Substitutions in a minibinder against a PucR C-terminal helix-turn-helix domain-containing protein

The target was a PucR C-terminal helix-turn-helix domain-containing protein.

Target sequence: MDIQKLIDLYPNAQKKNFPASDKKILSLVVEDSFLWIEKNSLSHQEMKLLKTLFQTTNHLQNHPWYHYLFETKTYILEESYRIIQIHIEARGDFLQEEWQQTISEIFPHLTDFFFYTEKDALMIEKRNKDYLDTLELKGIFLTLDADFDITTQAFVGSFHPPKQNIVAVFSEERKIFFSERDHLQTYGKTISIQEIALYYYTREINASSQLVTEYQELIQYHKMNKIILELWKNLGNISSTAKTLYMHRNTLKYRIEKFYDQSGFNLKKPDDLLFCYLLLLHS

Starting binder sequence: RRRRRFALNPNGHLSYDFLLQRALYQAELIGKPSPEAVEAFARENYEPDMSFREFLKLFREFYR

In silico complex, binder last:
């Protein structure tokens, strides 16, 4: 049956390039596409007839990496790959086909590329010498956001070595991406594991702790936020930190000594500086 | 700026404006050349069916 005849019968149906994930939607495989029909609009007999005439599916048969990542417990890599996770919010009609064409022109040799929900896509890229780094990807997605009137959030996964279970690694990268989306102001809308790792893996410091709260308040009371941040960025170097802060070296030393007297943290010690930095990162 | 197809030209390949922005990004990473020189390079070397990687490779070789 021709897809246009189905659309004539079900005018609220939507043609999509991927199966529906919403249980309220019947996802029919029609020609090279998926026809999404709200189950509420169908009688029991219509539902049974459509399921008899068409395949229904929640997966993408033309995308092997959909099967590997969502439909298996284990897939051991033969080569080094990264996964770029993409989430798109649109204010109006999203020109998804044009967007996908643009991505394909930028990345003509992706191993796999697909939407697995209406808003979520995966780009699978084998390690190569010409890969685009996170900074270039940030620029590209900002440009496409302006061009398509969308907001793109992206997570740039690591290039995982051979012999890794990509299903387990993807599960963790996916968890990081969804849990850390609210931190996009600090890292931008496109983040890499390298940018977020310290924050993510030390997030337990945010557990309810009166001591952590006390030390965070002490840092704020002594106005040490900028000093700790710049000292961290300068790898503990007093002279370069003072220069960046437009502060005399002796004034900076005095502020560090005063903070030590009040807090017990010696910012000239690497462990103390790191802990204080983590208190800022999670305040 | 709705309805503009900034990234693609009419033939479905990458537009001049898109590739120019990528060259400006590369110039910023290298610290040279000036934005005006990048624009001149893009005008002289853009072809409507040029791939992204061909354009950036040519830019990097020209200013290495």
């Amino acid at each position: 049956m021709d897809i246009q005849k189905l659309i004539d019968l079900y005018p609220n149906a939507q043609k999509k390039n991927f199966p529906a994930s919403d249980k309220k939607i019947l996802s029919l495989v029609v020609e090279d596409s998926f026809l999404w029909i709200e189950k509420n609009s169908l009688s029991h007999q219509e539902m049974k007839l459509l399921k008899t005439l068409f395949q229904t599916t929640n997966h993408l048969q033309n995308h092997p990496w959909y099967h590997y990542l969502f439909e298996t417990k284990t897939y051991i890599l033969e080569e080094s790959y990264r996964i770029i996770q993409i989430h798109i919010e649109a204010r109006g009609d999203f020109l998804q086909e044009e967007w996908q064409q643009t991505i394909s022109e930028i990345f003509p040799h992706l191993t796999d590329f697909f939407f697995y929900t209406e808003k979520d896509a995966l780009m699978i890229e084998k390690r190569n010498k010409d890969y685009l780094d996170t900074l270039e990807l940030k620029g590209i997605f900002l440009t496409l956001d302006a061009d398509f009137d969308i907001t793109t959030q992206a997570f740039v996964g690591s290039f995982h070595p051979p012999k890794q279970n990509i299903v387990a690694v993807f599960s963790e990268e996916r968890k990081i991406f969804f849990s850390e989306r609210d931190h996009l102001q600090t890292y931008g809308k496109t983040i890499s594991i390298q940018e977020i790792a310290l924050y993510y893996y030390t997030r337990e410091i945010n557990a309810s702790s009166q001591l952590v709260t006390e030390y965070q308040e002490l840092i704020q009371y002594h106005k040490m936020n900028k000093i700790i941040l710049e000292l961290w960025k300068n790898l503990g170097n007093i002279s370069s930190t003072a220069k960046t802060l437009y502060m005399h070296r002796n004034t900076l030393k005095y502020r560090i000594e005063k903070f030590y007297d009040q807090s017990g943290f010696n910012l000239k010690k690497p462990d103390d500086l790191l802990f204080c930095y983590l208190l800022l990162l999670h305040s | 700026r709705r309805r503009r197809r900034f990234a693609l030209n009419p033939n479905g390949h990458l537009s001049y404006d898109f590739l120019l922005q990528r060259a400006l990004y590369q110039a910023e990473l290298i610290g040279k050349p000036s934005p005006e020189a990048v624009e001149a390079f893009a005008r002289e070397n853009y072809e409507p069916d040029m791939s992204f990687r061909e354009f950036l490779k040519l830019f990097r070789e020209f200013y290495r």

All structures and changes in binding were predicted by computation, and none was confirmed by measurement.

1. With L14R, the complex was predicted to be more loosely bound. The substitution put a long, charged side chain in place of a leucine in a binder loop. Neither the starting design nor this candidate could be placed reliably on the target, so no contact explained the decline. The starting design remained the template, the best design so far and the basis for the next candidate.

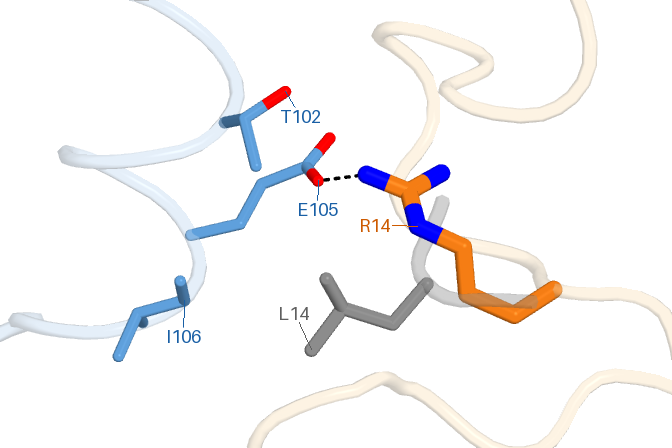
L14R near target T102, E105 and I106, with the old side chain in gray, the new one in orange and target residues in blue. These views use one predicted model apiece and draw its polar contacts as dashes; the discussion ignores those that don't recur across predictions.

2. N11Q was expected to have essentially no effect on affinity. It lengthened a loop side chain by one methylene while preserving its amide. The binding mode stayed uncertain, and the template was unchanged.

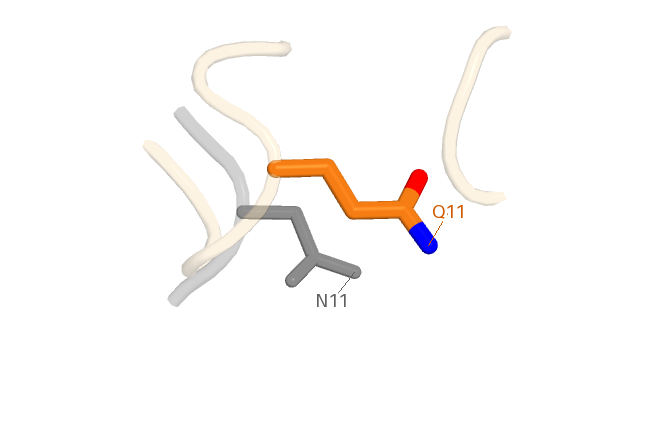
N11Q, with no target residue close enough to be drawn.

3. For a binder carrying R5G, predicted affinity held about steady. Glycine removed a positive charge from the arginine-rich N-terminal loop, but the binder still had no well-defined position on the target. This candidate was set aside.

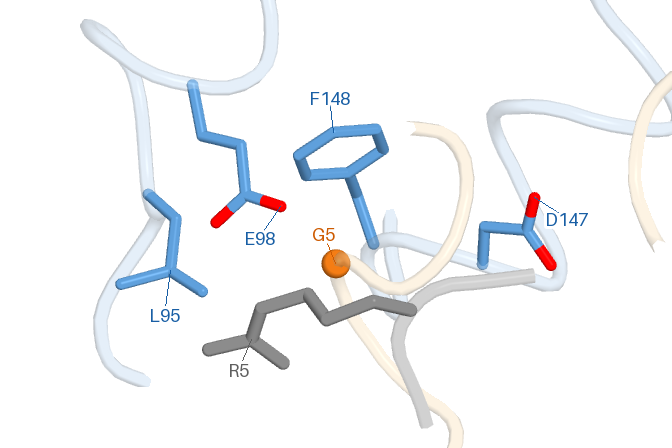
R5G with target L95, E98, D147 and F148.

4. With R5G/F6R/R53M, the modelled complex seemed more tightly bound. A defined binding mode emerged, in which binder M53, in helix 3, lay against target D130, while binder G5 and R6 only grazed target D147. Removing arginines may have relieved an unfavorable concentration of charge, or methionine may simply have fitted better. R5G had been neutral alone, but the shares of the three substitutions in combination could not be separated. All three were carried forward in the new template.

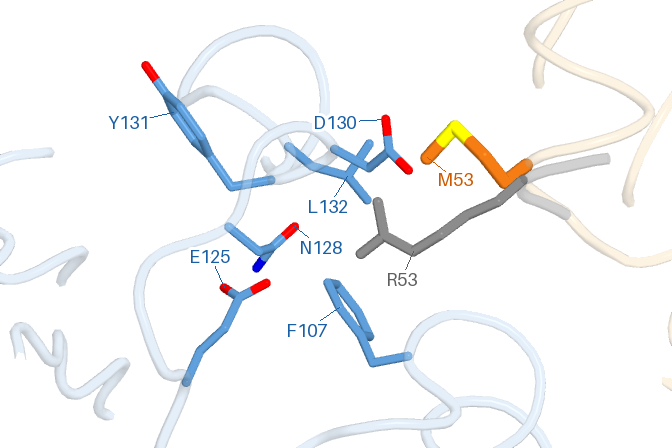
R53M with target F107, E125, N128, D130, Y131 and L132.

5. The predicted effect of F18L on affinity was strongly detrimental. In the template, F18 extended from helix 1 onto target I106, T143 and L144, a largely nonpolar patch. With leucine, the binder lost its defined placement. Leucine is also hydrophobic, so the loss suggested a need for the ring's size or flat shape. The template kept F18.

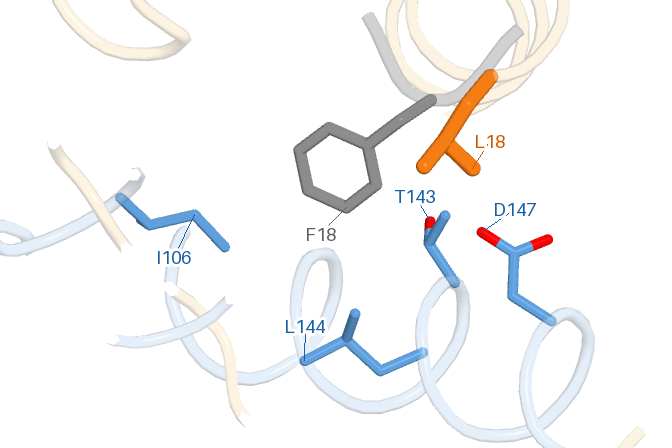
F18L laid onto the template's pose, with target I106, T143, L144 and D147.

6. When the binder carried G12H, its computed affinity fell sharply. The backbone of loop residue G12 had formed a hydrogen bond with target Q101, whereas the candidate had no dependable binding mode. Glycine permits backbone angles that other residues adopt poorly, and histidine may have distorted the loop or crowded the target. G12 was retained.

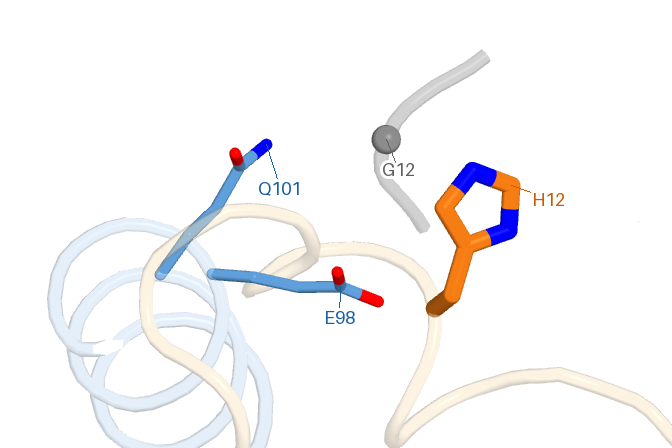
G12H laid onto the template's pose, with target E98 and Q101.

7. With F18I, the complex was predicted to be far more loosely bound. The ring's packing against target I106, T143 and L144 gave way to an uncertain placement of the whole binder. Isoleucine, an isomer of leucine that branches closer to the backbone, probably could not span the patch either. The template stood.

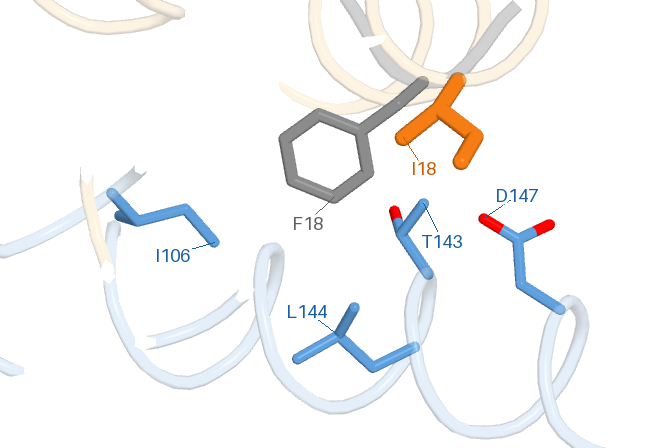
F18I superimposed on the template's pose, beside target I106, T143, L144 and D147.

8. The expected effect of L8R/H13W/L29I on affinity was severely detrimental. In the template, binder L8 had rested on target Q101 and T102, binder H13 had hydrogen-bonded to target E105, and binder L29, in helix 1, had met target L135. The candidate could not be positioned with confidence. New charge at loop position 8, added bulk at loop position 13 or altered branching at position 29 could each have contributed. None was tested alone, and none was kept.

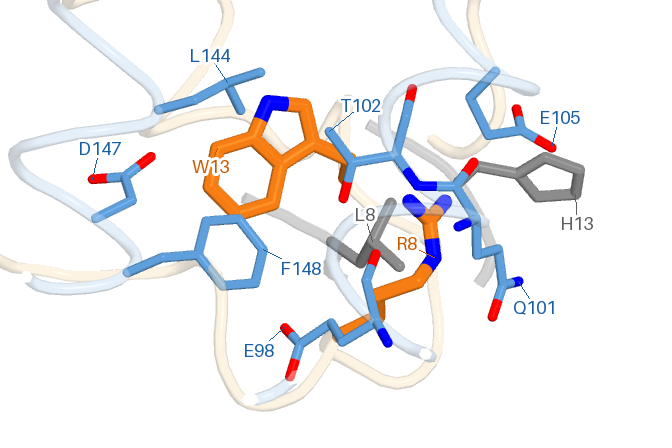
L8R and H13W laid onto the template's pose, with target E98, Q101, T102, E105, L144, D147 and F148.

9. For a binder carrying F52R, predicted affinity dropped steeply. F52, in helix 3, had nestled against target I106, L132 and I140, and with arginine no reliable binding mode remained. These three aliphatic side chains offer nothing to compensate for stripping water from a charged group, which probably made arginine a poor partner. F52 stayed in the template.

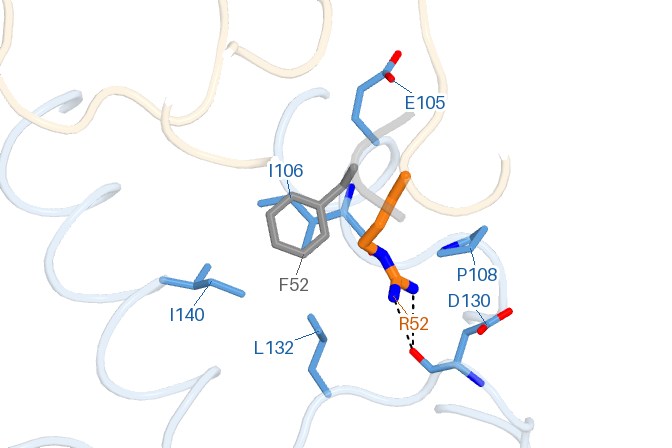
F52R with target E105, I106, P108, D130, L132 and I140.

10. With F18V, the modelled complex seemed much more loosely bound. Where phenylalanine had covered target I106, T143 and L144, valine left the binder without a settled position, and the candidate was dropped. Leucine, isoleucine and valine had thus fared alike, suggesting that hydrophobicity was insufficient here without the reach and broad face of the ring.

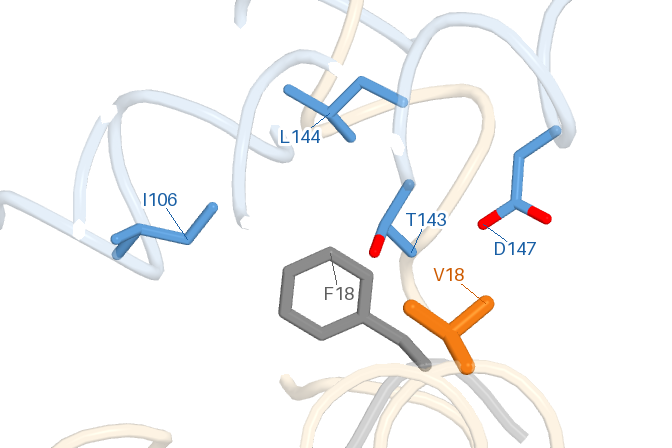
F18V superimposed on the template's pose, with target I106, T143, L144 and D147.

11. The predicted effect of Y25I on affinity was strongly beneficial. Y25, in helix 1, had lain against target G139 and L142, and isoleucine kept both contacts while also reaching target T143. Binder Q21 and R22 gained packing against T143 too, as did binder H13 against target E105. Meanwhile, binder L8 lost its contact with target T102, and binder R22 its contact with target G139. A glycine leaves a shallow spot on a helix, and the more compact isoleucine may have let the binder's helix settle better over it. This candidate became the template.

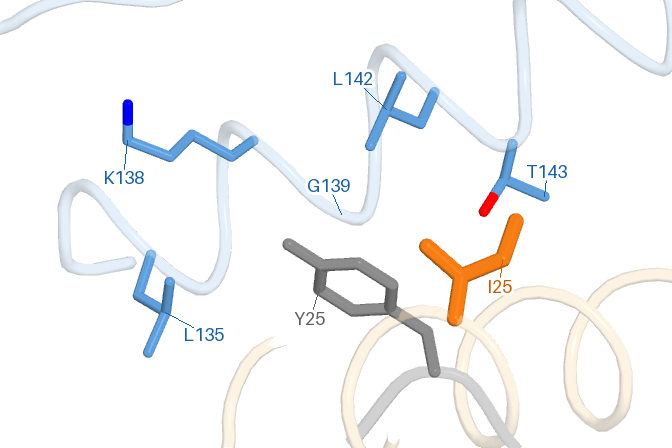
Y25I with target L135, K138, G139, L142 and T143.

12. When the binder carried S51A, its computed affinity stayed about the same. S51, in the loop before helix 3, had only brushed target E105, and alanine made no persistent contact. Binder H13 also lost its packing against E105. Neither that packing nor the serine hydroxyl appeared to matter much, and the substitution was not adopted.

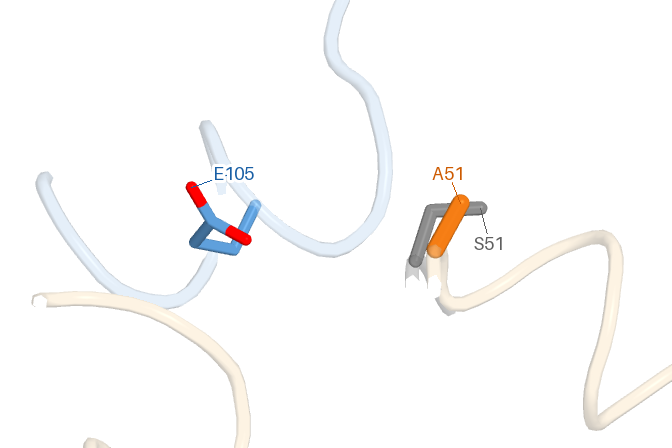
S51A beside target E105.

13. With Q26M, the complex was predicted to be far more loosely bound. Q26, in helix 1, had hydrogen-bonded to the backbone of target L135 and leaned against target E136. Methionine touched both residues but had no amide with which to make the bond. Packing alone apparently could not replace this directional interaction, and the template kept Q26.

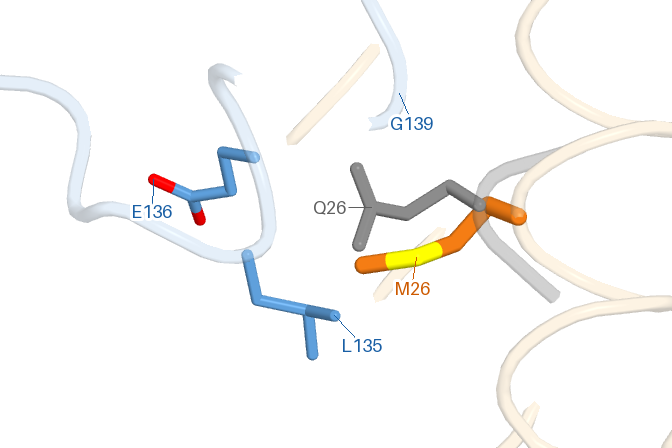
Q26M with target L135, E136 and G139.

14. The expected effect of R22F on affinity was highly beneficial. R22, in helix 1, had contacted target I140 and T143 without forming a salt bridge to the target. Phenylalanine preserved both contacts and also covered target G139, although binder H13 lost its packing against target E105. A flat ring can lie close to the backbone at a glycine, and it probably suited this uncharged surface better than arginine did. The substitution was kept.

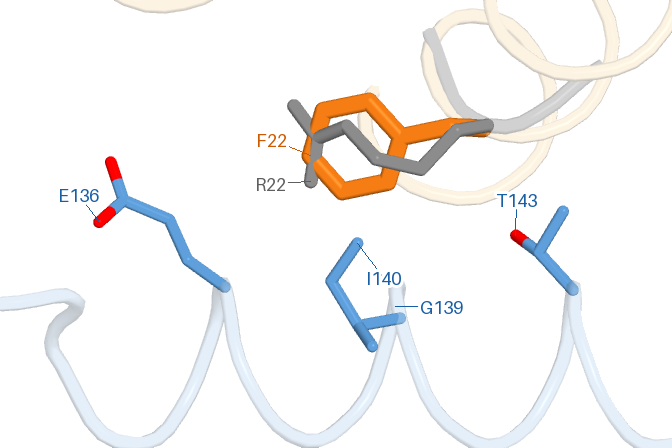
R22F with target E136, G139, I140 and T143.

The best design overall was candidate 14, which carried R5G/F6R/R22F/Y25I/R53M. It had a confidently modelled interface and was predicted to bind far better than the starting design.

Final binder sequence: RRRRGRALNPNGHLSYDFLLQFALIQAELIGKPSPEAVEAFARENYEPDMSFMEFLKLFREFYR

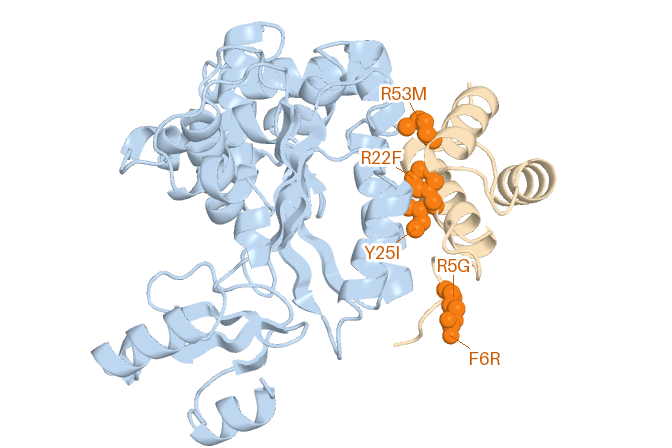
The whole final complex, with the target in pale blue, the binder in pale orange and the side chains that differ from the start as orange spheres.

The predictions favored a hydrophobic core matched closely in shape to the target surface formed by I106, L132, G139, I140, L142, T143 and L144. On the binder, this meant phenylalanine at positions 18, 22 and 52, and a compact isoleucine in preference to tyrosine at 25. Beside that core, they favored glutamine at binder position 26, for its bond to the target backbone, and glycine at loop position 12.

Polar contacts bordered the core in the final model. Binder H13 hydrogen-bonded to target E105, and binder R1, R3, K57 and R60 formed salt bridges with target D149, E98, D130 and E136, respectively. Binder L8, L29 and M53 added packing. None of these positions was varied alone, so their individual worth remained uncertain.

The changes to avoid, according to the predictions, were smaller aliphatic side chains at binder position 18, histidine in place of G12, methionine in place of Q26, and arginine at positions 14, 22 or 52, each of which faced target I106 or I140 in the final complex.